# Mutating a nanobody against UPF0102 protein ENJ55_00280

The target is UPF0102 protein ENJ55_00280 from a Hyphomicrobiales bacterium.

Target sequence: MKHNKRQIAEKKGRKAENLAVWWFRLQGYRIIARREKTPKGEIDIIAVRGKTLVFVEVKARADFQRGIQAIAPYQIRRIIAAARYWRSTTKNQQNHVYRFDIVLVKPYLLIKHIKNAFDETGRAI

Starting nanobody, numbered sequentially along the chain: QVQLQESGGGLVQPGGSLRLSCAASGSVDSIIFMGWYRQPPGKQREWVATIFSNGDILYADSVKGRFAISRDNAKNTVYLQMNDLKPEDTAVYYCNAFTVDGQSWGQGTQVTVSS

In silico complex, binder last:
Amino acid sequence: MKHNKRQIAEKKGRKAENLAVWWFRLQGYRIIARREKTPKGEIDIIAVRGKTLVFVEVKARADFQRGIQAIAPYQIRRIIAAARYWRSTTKNQQNHVYRFDIVLVKPYLLIKHIKNAFDETGRAI
Amino acid sequence: QVQLQESGGGLVQPGGSLRLSCAASGSVDSIIFMGWYRQPPGKQREWVATIFSNGDILYADSVKGRFAISRDNAKNTVYLQMNDLKPEDTAVYYCNAFTVDGQSWGQGTQVTVSS
């Protein structure tokens, strides 16, 4: 029953994404997109507040240790590439300051929001 | 590439304190976060604490309230203040730096908590 583990992981990911969306809305962000597919990869959440445009990666794991360990260099590169593609194809975003955030989620709805986790070059700000 | 050098390990009695240091050199601008792991005798390496470049911090539950991670950006150095040490904290402590190109590890520093 390989689909049982996959189905549970997908439902857990959707619940974590929903929680992250509410977390951003509570802080005054407007959600532009969720699970935005690009030829360069998928972006979990795109949010905006004022002139700040935020690309968000959500990691849902049993604990924060597993959340940290789930962050891989190739995923950071993929998100940066996807964000660049999205920016180049989306009008009215050219004057925004860009930010990349990571949101770690664990049971029971506990969040760690890491603002400005990396920049467009993949380096820390 | 990032090179890491740990220091500050040693022998201490239960209830004692130690401060570990990890100096980073090389491509330090590429570091996204740094942290500490430990490997107790005969066990797998386990996460202890992480500090992100923006200052956000996470701790393993087993050390929360007793350990404090901090950073001096001018020195590219991360510290682990370990208080109220217990025999189960005995391990080799490794510094870790995460970049988009991979992870870097120090060679480790031994911490022994014994009566």
């Amino acid at each position: 029953m390989k689909h049982n583990k996959r189905q549970i992981a997908e439902k857990k990911g959707r619940k974590a994404e929903n929680l992250a969306v509410w977390w951003f809305r509570l802080q005054g962000y407007r959600i532009i997109a969720r699970r935005e597919k690009t030829p360069k990869g998928e972006i979990d959440i795109i949010a905006v507040r004022g002139k700040t445009l935020v690309f968000v990666e959500v990691k849902a794991r049993a604990d924060f240790q597993r959340g940290i360990q789930a962050i891989a260099p190739y995923q950071i590169r993929r998100i940066i590439a996807a964000a660049r593609y999205w920016r180049s194809t989306t009008k009215n975003q050219q004057n925004h300051v860009y930010r990349f955030d990571i949101v770690l989620v664990k049971p029971y709805l506990l969040i760690k929001h890491i603002k400005n986790a990396f920049d467009e070059t993949g380096r820390a700000i | 590439q990032v090179q890491l050098q740990e220091s500050g390990g040693g022998l201490v009695q239960p209830g004692g304190s130690l401060r570990l240091s990890c100096a980073a050199s090389g491509s330090v601008d590429s570091i996204i976060f740094m942290g500490w792991y430990r490997q107790p005798p005969g066990k797998q390496r386990e996460w202890v604490a992480t500090i992100f470049s923006n200052g956000d911090i996470l701790y393993a539950d087993s050390v929360k309230g007793r350990f404090a991670i901090s950073r001096d950006n001018a020195k590219n150095t991360v510290y682990l203040q370990m208080n109220d040490l217990k025999p189960e904290d005995t391990a080799v402590y490794y510094c870790n730096a995460f970049t988009v190109d991979g992870q870097s590890w120090g060679q480790g520093t031994q911490v022994t908590v014994s009566s």

All structures and outcomes here are computed predictions, and none has been measured in a laboratory.

## I57->V and D101->E

The first mutant shortens the binder's I57 in CDR2, which grazes target K112, and lengthens D101 in CDR3, which grazes target P73 and R77. Predicted binding stays about where it was, so the starting design remains the current lead. V57 and E101 keep the same faint contacts, probably because both changes are conservative and peripheral.

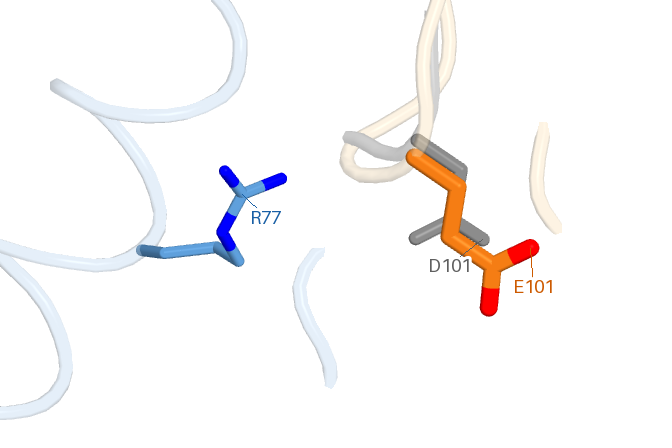
Binder D101->E is shown near target R77, with the old side chain gray, the new one orange and target residues blue. Only one of the repeated predictions is pictured each time, with dashes for its possible hydrogen bonds; the discussion ignores those that don't recur across predictions.

## D29->S and F33->L

In the binder's CDR1, D29 brushes target R123 and A124, while F33 rests against target I68. The predicted effect of D29->S and F33->L on binding is detrimental, and neither is kept. S29 still brushes R123, but L33 finds no lasting contact. Leucine may lack the reach and flat face needed at this hydrophobic patch.

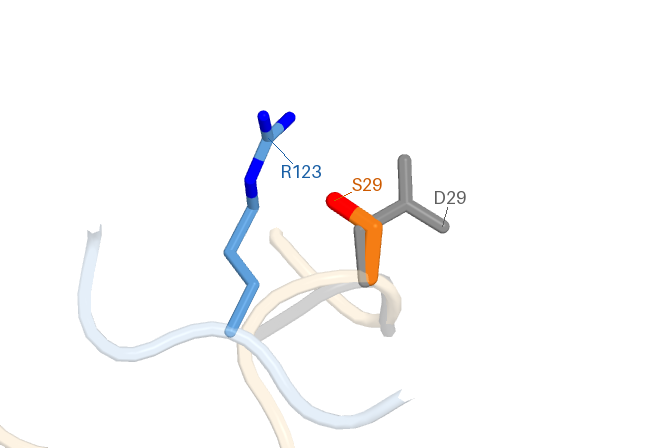
Binder D29->S is shown beside target R123.

## F33->W and G102->F

This mutant enlarges the binder's F33, which lies on target I68, and adds a ring at G102 in CDR3, on the fringe of target P73. Judged against the current lead, it confers essentially no change in predicted binding and is set aside.

W33 packs against target I71 and I102, while binder F102 stays marginal. Binder I31 gains a backbone hydrogen bond with target A124, binder M34 meets target I125, and binder D101 forms a salt bridge with target R77. Binder D56 loses its packing on target K112. The added contacts bring no net advantage.

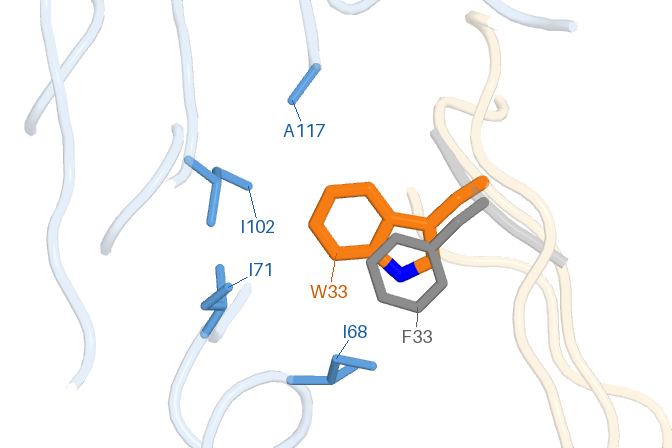
Binder F33->W is shown with target I68, I71, I102 and A117.

## S30->E and G102->Y

The binder's S30 in CDR1 sits against target R123, and its G102 skims target P73. With glutamate and tyrosine in their places, the modelled interaction is severely undermined, and the current lead stands. The mutant cannot be placed reliably on the target. An acid beside an arginine looks complementary, but no contacts are available to explain the loss.

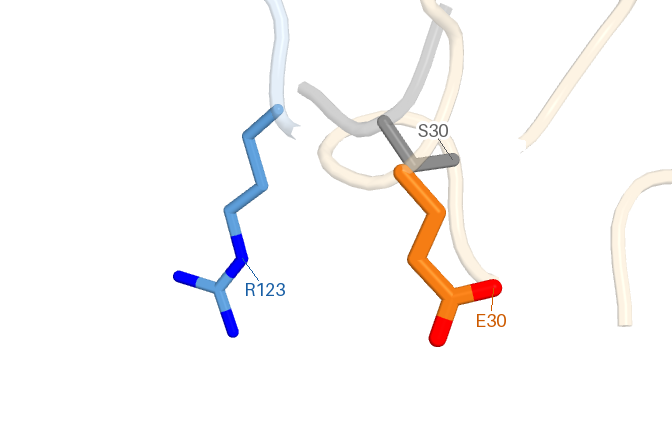
Binder S30->E is shown next to target R123.

## F52->M and F98->G

Two binder rings are replaced: F52 in CDR2, which covers target I68 and I114, and F98 in CDR3, which lies across target I71, A72, P73 and I76. The pair greatly hurts predicted binding and is dropped. No dependable bound arrangement emerges. Flexible methionine and side-chain-free glycine plausibly give up too much shaped hydrophobic surface, though their effects cannot be separated.

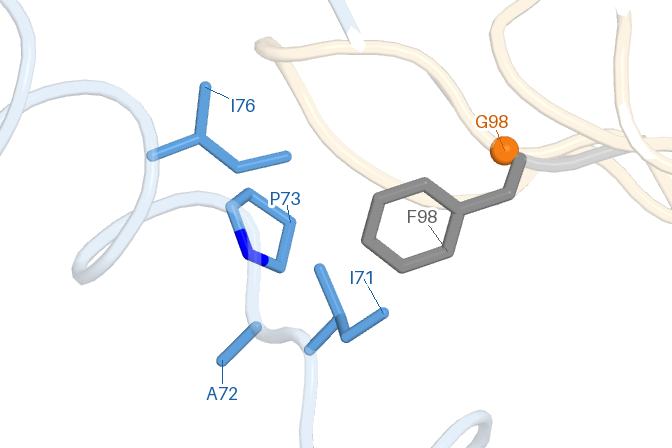
Binder F98->G is shown with target I71, A72, P73 and I76.

## N54->S and V100->I

The binder's N54 in CDR2 hydrogen-bonds to the backbone of target K115. Its V100 in CDR3 contacts target I76 and G122 and makes a backbone hydrogen bond to target R77. N54->S with V100->I yields a binder predicted to grip the target more firmly, and it becomes the current lead.

I100 keeps valine's contacts and adds packing against R77, while binder D56 gains contact with target I114. S54 loses the hydrogen bond and only skirts target I114, K115 and N116. Fuller packing by isoleucine is the likelier source of the gain, but it is not tested alone.

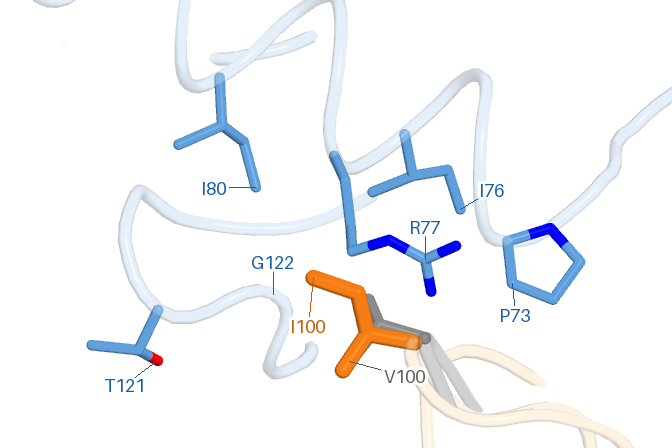
Binder V100->I is shown among target P73, I76, R77, I80, T121 and G122.

## I57->M and L58->M

In the current lead's CDR2, I57 makes a backbone hydrogen bond to target K112, and L58 nestles against target F64, I68 and K112. With methionine at both positions, predicted binding goes down, and the mutant is discarded. M57 keeps the bond and M58 additionally reaches target L104, but binder D56 stops packing on K112. That loss, or the cost of ordering flexible side chains, may outweigh the extra reach.

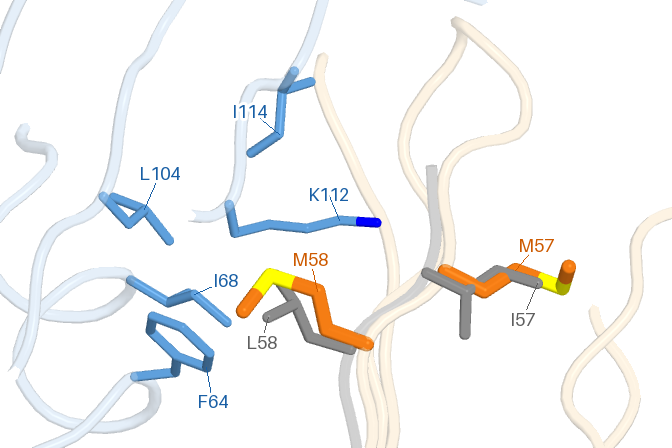
Binder I57->M and L58->M are shown with target F64, I68, L104, K112 and I114.

## I100->R and G102->I

The binder's I100 fits against target I76, R77 and G122, whereas its G102 hardly meets target P73. The effect of I100->R and G102->I on computed binding is unfavorable, leaving the current lead in place. R100 retains the backbone hydrogen bond to R77 but loses the packing and brings its positive charge near target R84. Binder I102 remains peripheral, so lost packing and repulsion at position 100 are the likely causes.

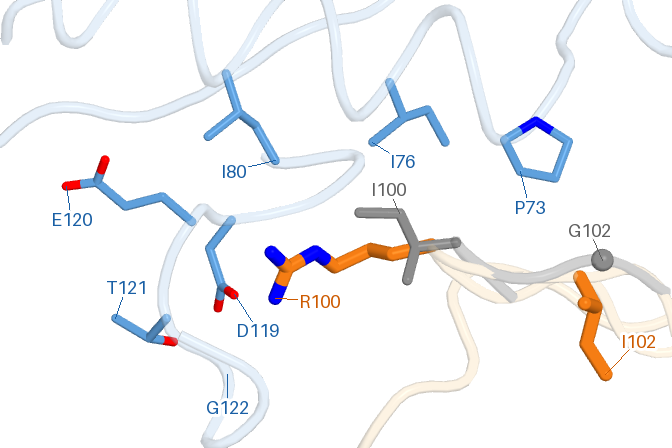
Binder I100->R and G102->I are shown with target residues including P73, I76, I80 and G122.

## F33->Y and F98->P

Here the binder's F33, now against target I68 and I71, gains a hydroxyl, and F98, spanning target I71, A72, P73 and I76, becomes proline. Relative to the current lead, the pair confers sharply diminished predicted binding and is not kept.

Y33 packs on I68 and hydrogen-bonds to its backbone, and binder D29 settles against target R123. However, P98 holds no stable contact, and binder I100 loses its packing on target G122. Proline may both remove a hydrophobic contact and distort CDR3.

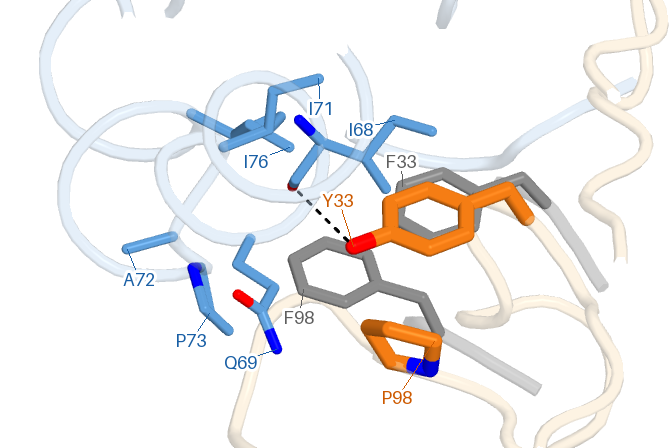
Binder F33->Y and F98->P are shown with target I68, Q69, I71, A72, P73 and I76.

## I32->V and F52->M

The binder's I32 in CDR1 leans on target F118 and G122, and its F52 bridges target I68 and I114. With I32->V and F52->M, the predicted interaction is greatly weakened, and the current lead is unchanged. The mutant's position on the target is uncertain. This repeats the earlier result with F52->M and suggests that the ring matters, although a second mutation accompanies it each time.

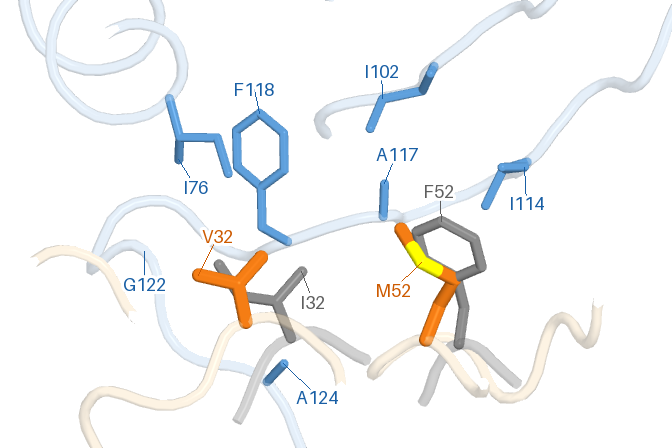
Binder I32->V and F52->M are shown with target residues including I114, F118 and G122.

## F33->S and T99->S

Serine replaces both the binder's F33, which contacts target I68 and I71, and T99 in CDR3, which lightly touches target P73. The change hurts modelled binding and is left behind. S99 keeps its light touch, while S33 has no persistent partner. Like leucine, serine seems unable to cover the surface that an aromatic ring reaches from position 33.

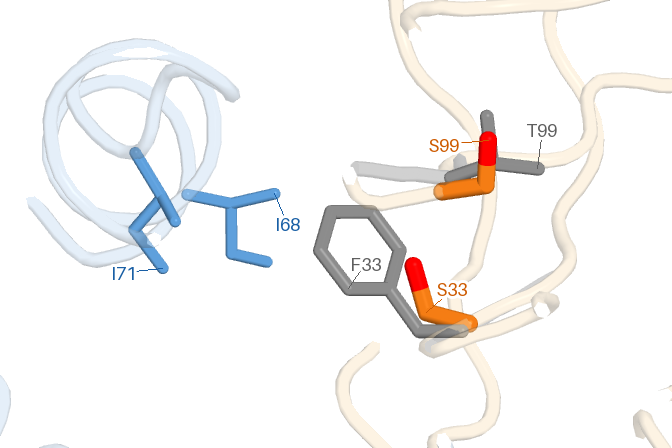
Binder F33->S and T99->S are shown with target I68 and I71.

## I32->F and S54->H

The binder's I32 abuts target F118 and G122, and its S54 sits loosely by target I114, K115 and N116. I32->F with S54->H yields a binder expected to grip far less firmly than the current lead, which is retained.

F32 adds target I76, H54 packs on K115 and N116 and hydrogen-bonds to their backbones, and binder F52 reaches target A117. Yet binder D56 loses its salt bridge and packing with target K112, and binder L58 leaves target F64. The bulkier residues may gain local contacts by levering CDR2 away from more valuable ones.

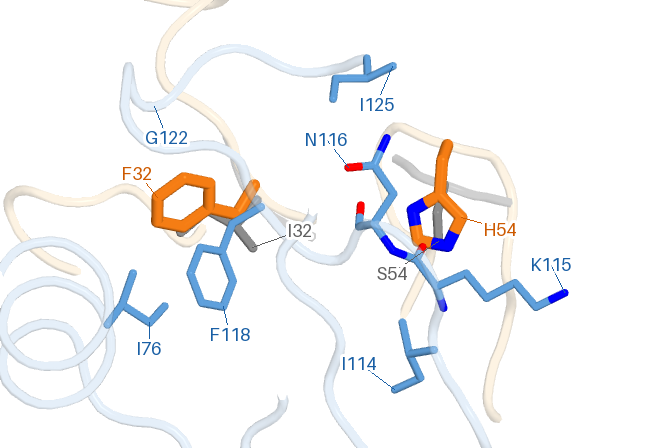
Binder I32->F and S54->H are shown with target residues including I76, K115, N116 and F118.

## D29->S and S54->Q

Both binder residues make only glancing contacts, D29 with target R123 and A124, and S54 with target I114, K115 and N116. With D29->S and S54->Q, predicted binding goes up, and this mutant becomes the current lead.

Q54 hydrogen-bonds to the backbone of K115, S29 stays marginal, and binder S53 ceases to pack on target A124. Glutamine may restore the bond without crowding the loop. The bond alone cannot explain the outcomes, since asparagine and histidine also make it, and S29 may contribute.

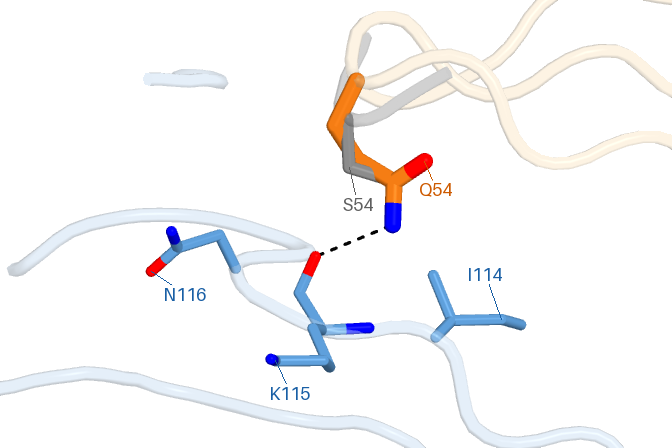
Binder S54->Q is shown with target I114, K115 and N116.

## T50->F and I100->T

The binder's T50 in CDR2 just reaches target I68, while its I100 packs against target I76 and G122 and bonds through its backbone to target R77. The predicted effect of T50->F and I100->T on binding is strongly detrimental, and both are dropped. No trustworthy complex results. A ring may be too large at position 50, or threonine too polar at position 100.

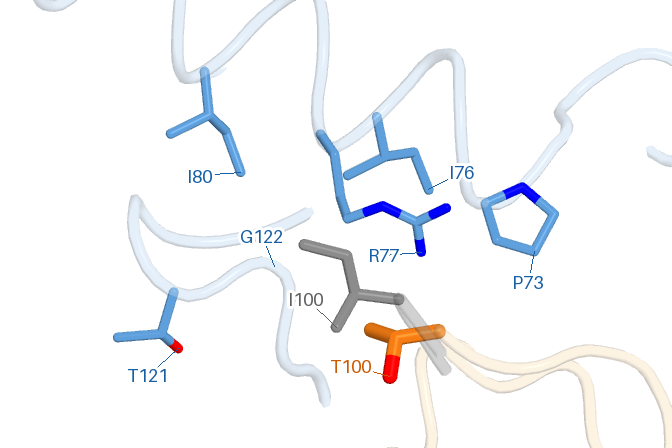
Binder I100->T is shown among target P73, I76, R77, I80, T121 and G122.

## F52->Y and I57->F

This mutant adds a hydroxyl to the binder's F52, seated on target I68 and I114, and a ring at I57, now in slight contact with target K112. Judged against the current lead, it confers much poorer predicted binding and is rejected. Its bound geometry is unresolved. Burying a hydroxyl between isoleucines could be costly, but the bulk of F57 could also be responsible.

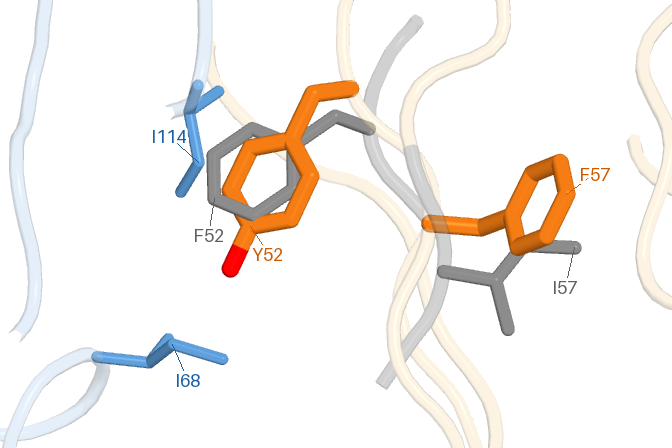
Binder F52->Y and I57->F are shown with target I68 and I114.

## F98->L and G102->D

The binder's F98 spreads over target I71, A72, P73 and I76, and its G102 grazes P73. With F98->L and G102->D, the predicted interaction is reinforced, and both mutations pass into the current lead.

L98 packs only on P73, which D102 merely brushes. Binder framework residue W47 gains a backbone hydrogen bond to target Q65, and binder T50 packs on target I68 as binder L58 leaves it. The smaller leucine may let the nanobody settle differently, and aspartate may suit this generally basic target. Neither effect is isolated.

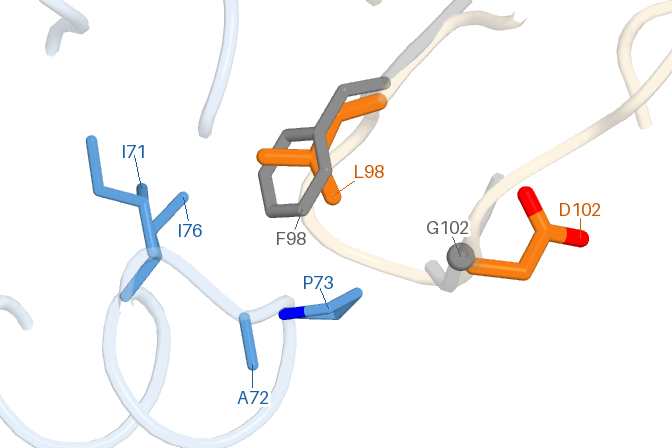
Binder F98->L and G102->D are shown with target I71, A72, P73 and I76.

## L98->F and I100->V

Two binder positions revert to their starting residues: L98, which rests on target P73, and I100, which contacts target I76 and G122 and hydrogen-bonds to target R77. The reversions hurt predicted binding greatly and are not adopted. F98 covers target I71, A72 and P73, V100 keeps isoleucine's partners, and binder L58 regains target I68. These contacts do not explain so large a loss, but the result supports L98 and I100 as a pair.

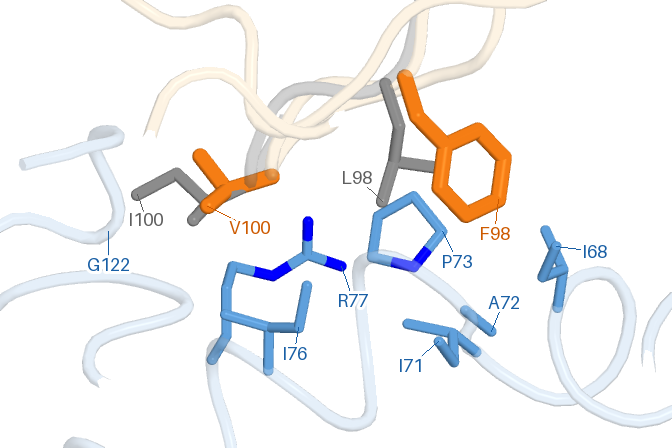
Binder L98->F and I100->V are shown with target residues including I71, P73, I76, R77 and G122.

## T50->K and D56->H

The binder's T50 lies against target I68, and its D56 in CDR2 packs on target K112 and I114, forming a salt bridge with the lysine. T50->K with D56->H yields a binder predicted to hold the target far less firmly, so the current lead stays. No reliable binding mode is found. The pair probably puts a charge against a hydrophobic residue while removing a favorable charge pairing.

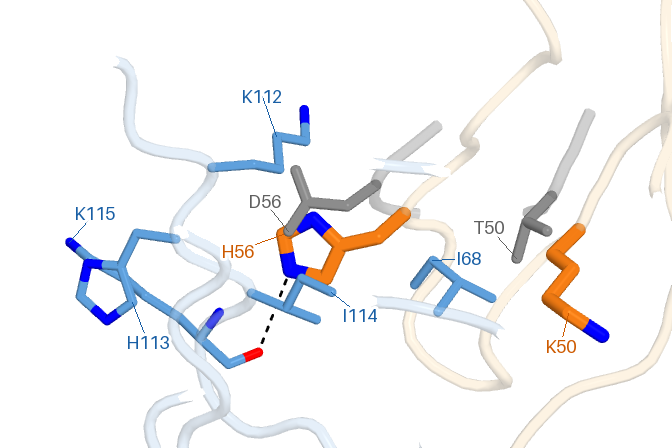
Binder T50->K and D56->H are shown with target I68, K112, H113, I114 and K115.

## What the target wants from a binder

The best design overall carries D29->S, N54->Q, F98->L, V100->I and G102->D. Its interface is confidently modelled, and its predicted binding is far better than that of the starting nanobody.

Final sequence: QVQLQESGGGLVQPGGSLRLSCAASGSVSSIIFMGWYRQPPGKQREWVATIFSQGDILYADSVKGRFAISRDNAKNTVYLQMNDLKPEDTAVYYCNALTIDDQSWGQGTQVTVSS

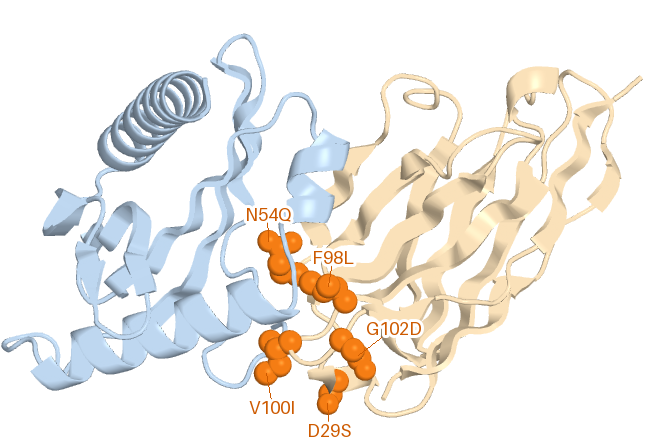
The final complex is shown with the target pale blue, the binder pale orange and side chains that differ from the start as orange spheres.

The predictions favor a hydrophobic center around target I68, I71 and I114, covered by binder F33 and F52 with the small T50 alongside. Position 33 appears to need an aromatic ring, with tryptophan tolerated, and position 52 does best with phenylalanine. Branched aliphatic residues suit the flanks: binder I32 on target I76 and F118, L58 on target F64 and K112, L98 on target P73, and I100 on target I76 and G122.

The favored polar contacts are a salt bridge from binder D56 to target K112, a hydrogen bond from binder Q54 to the backbone of target K115, and backbone hydrogen bonds from binder W47 and I100 to target Q65 and R77, respectively.

Because the mutations come in pairs, single-position preferences remain inferences. On the binder, the predictions argue against glycine or proline at 98, polar or positive residues at 100, bulk or positive charge at 50, loss of the acid at 56, and simultaneous rings at 32 and 54. They favor preserving the fit of the whole interface over simply adding contacts.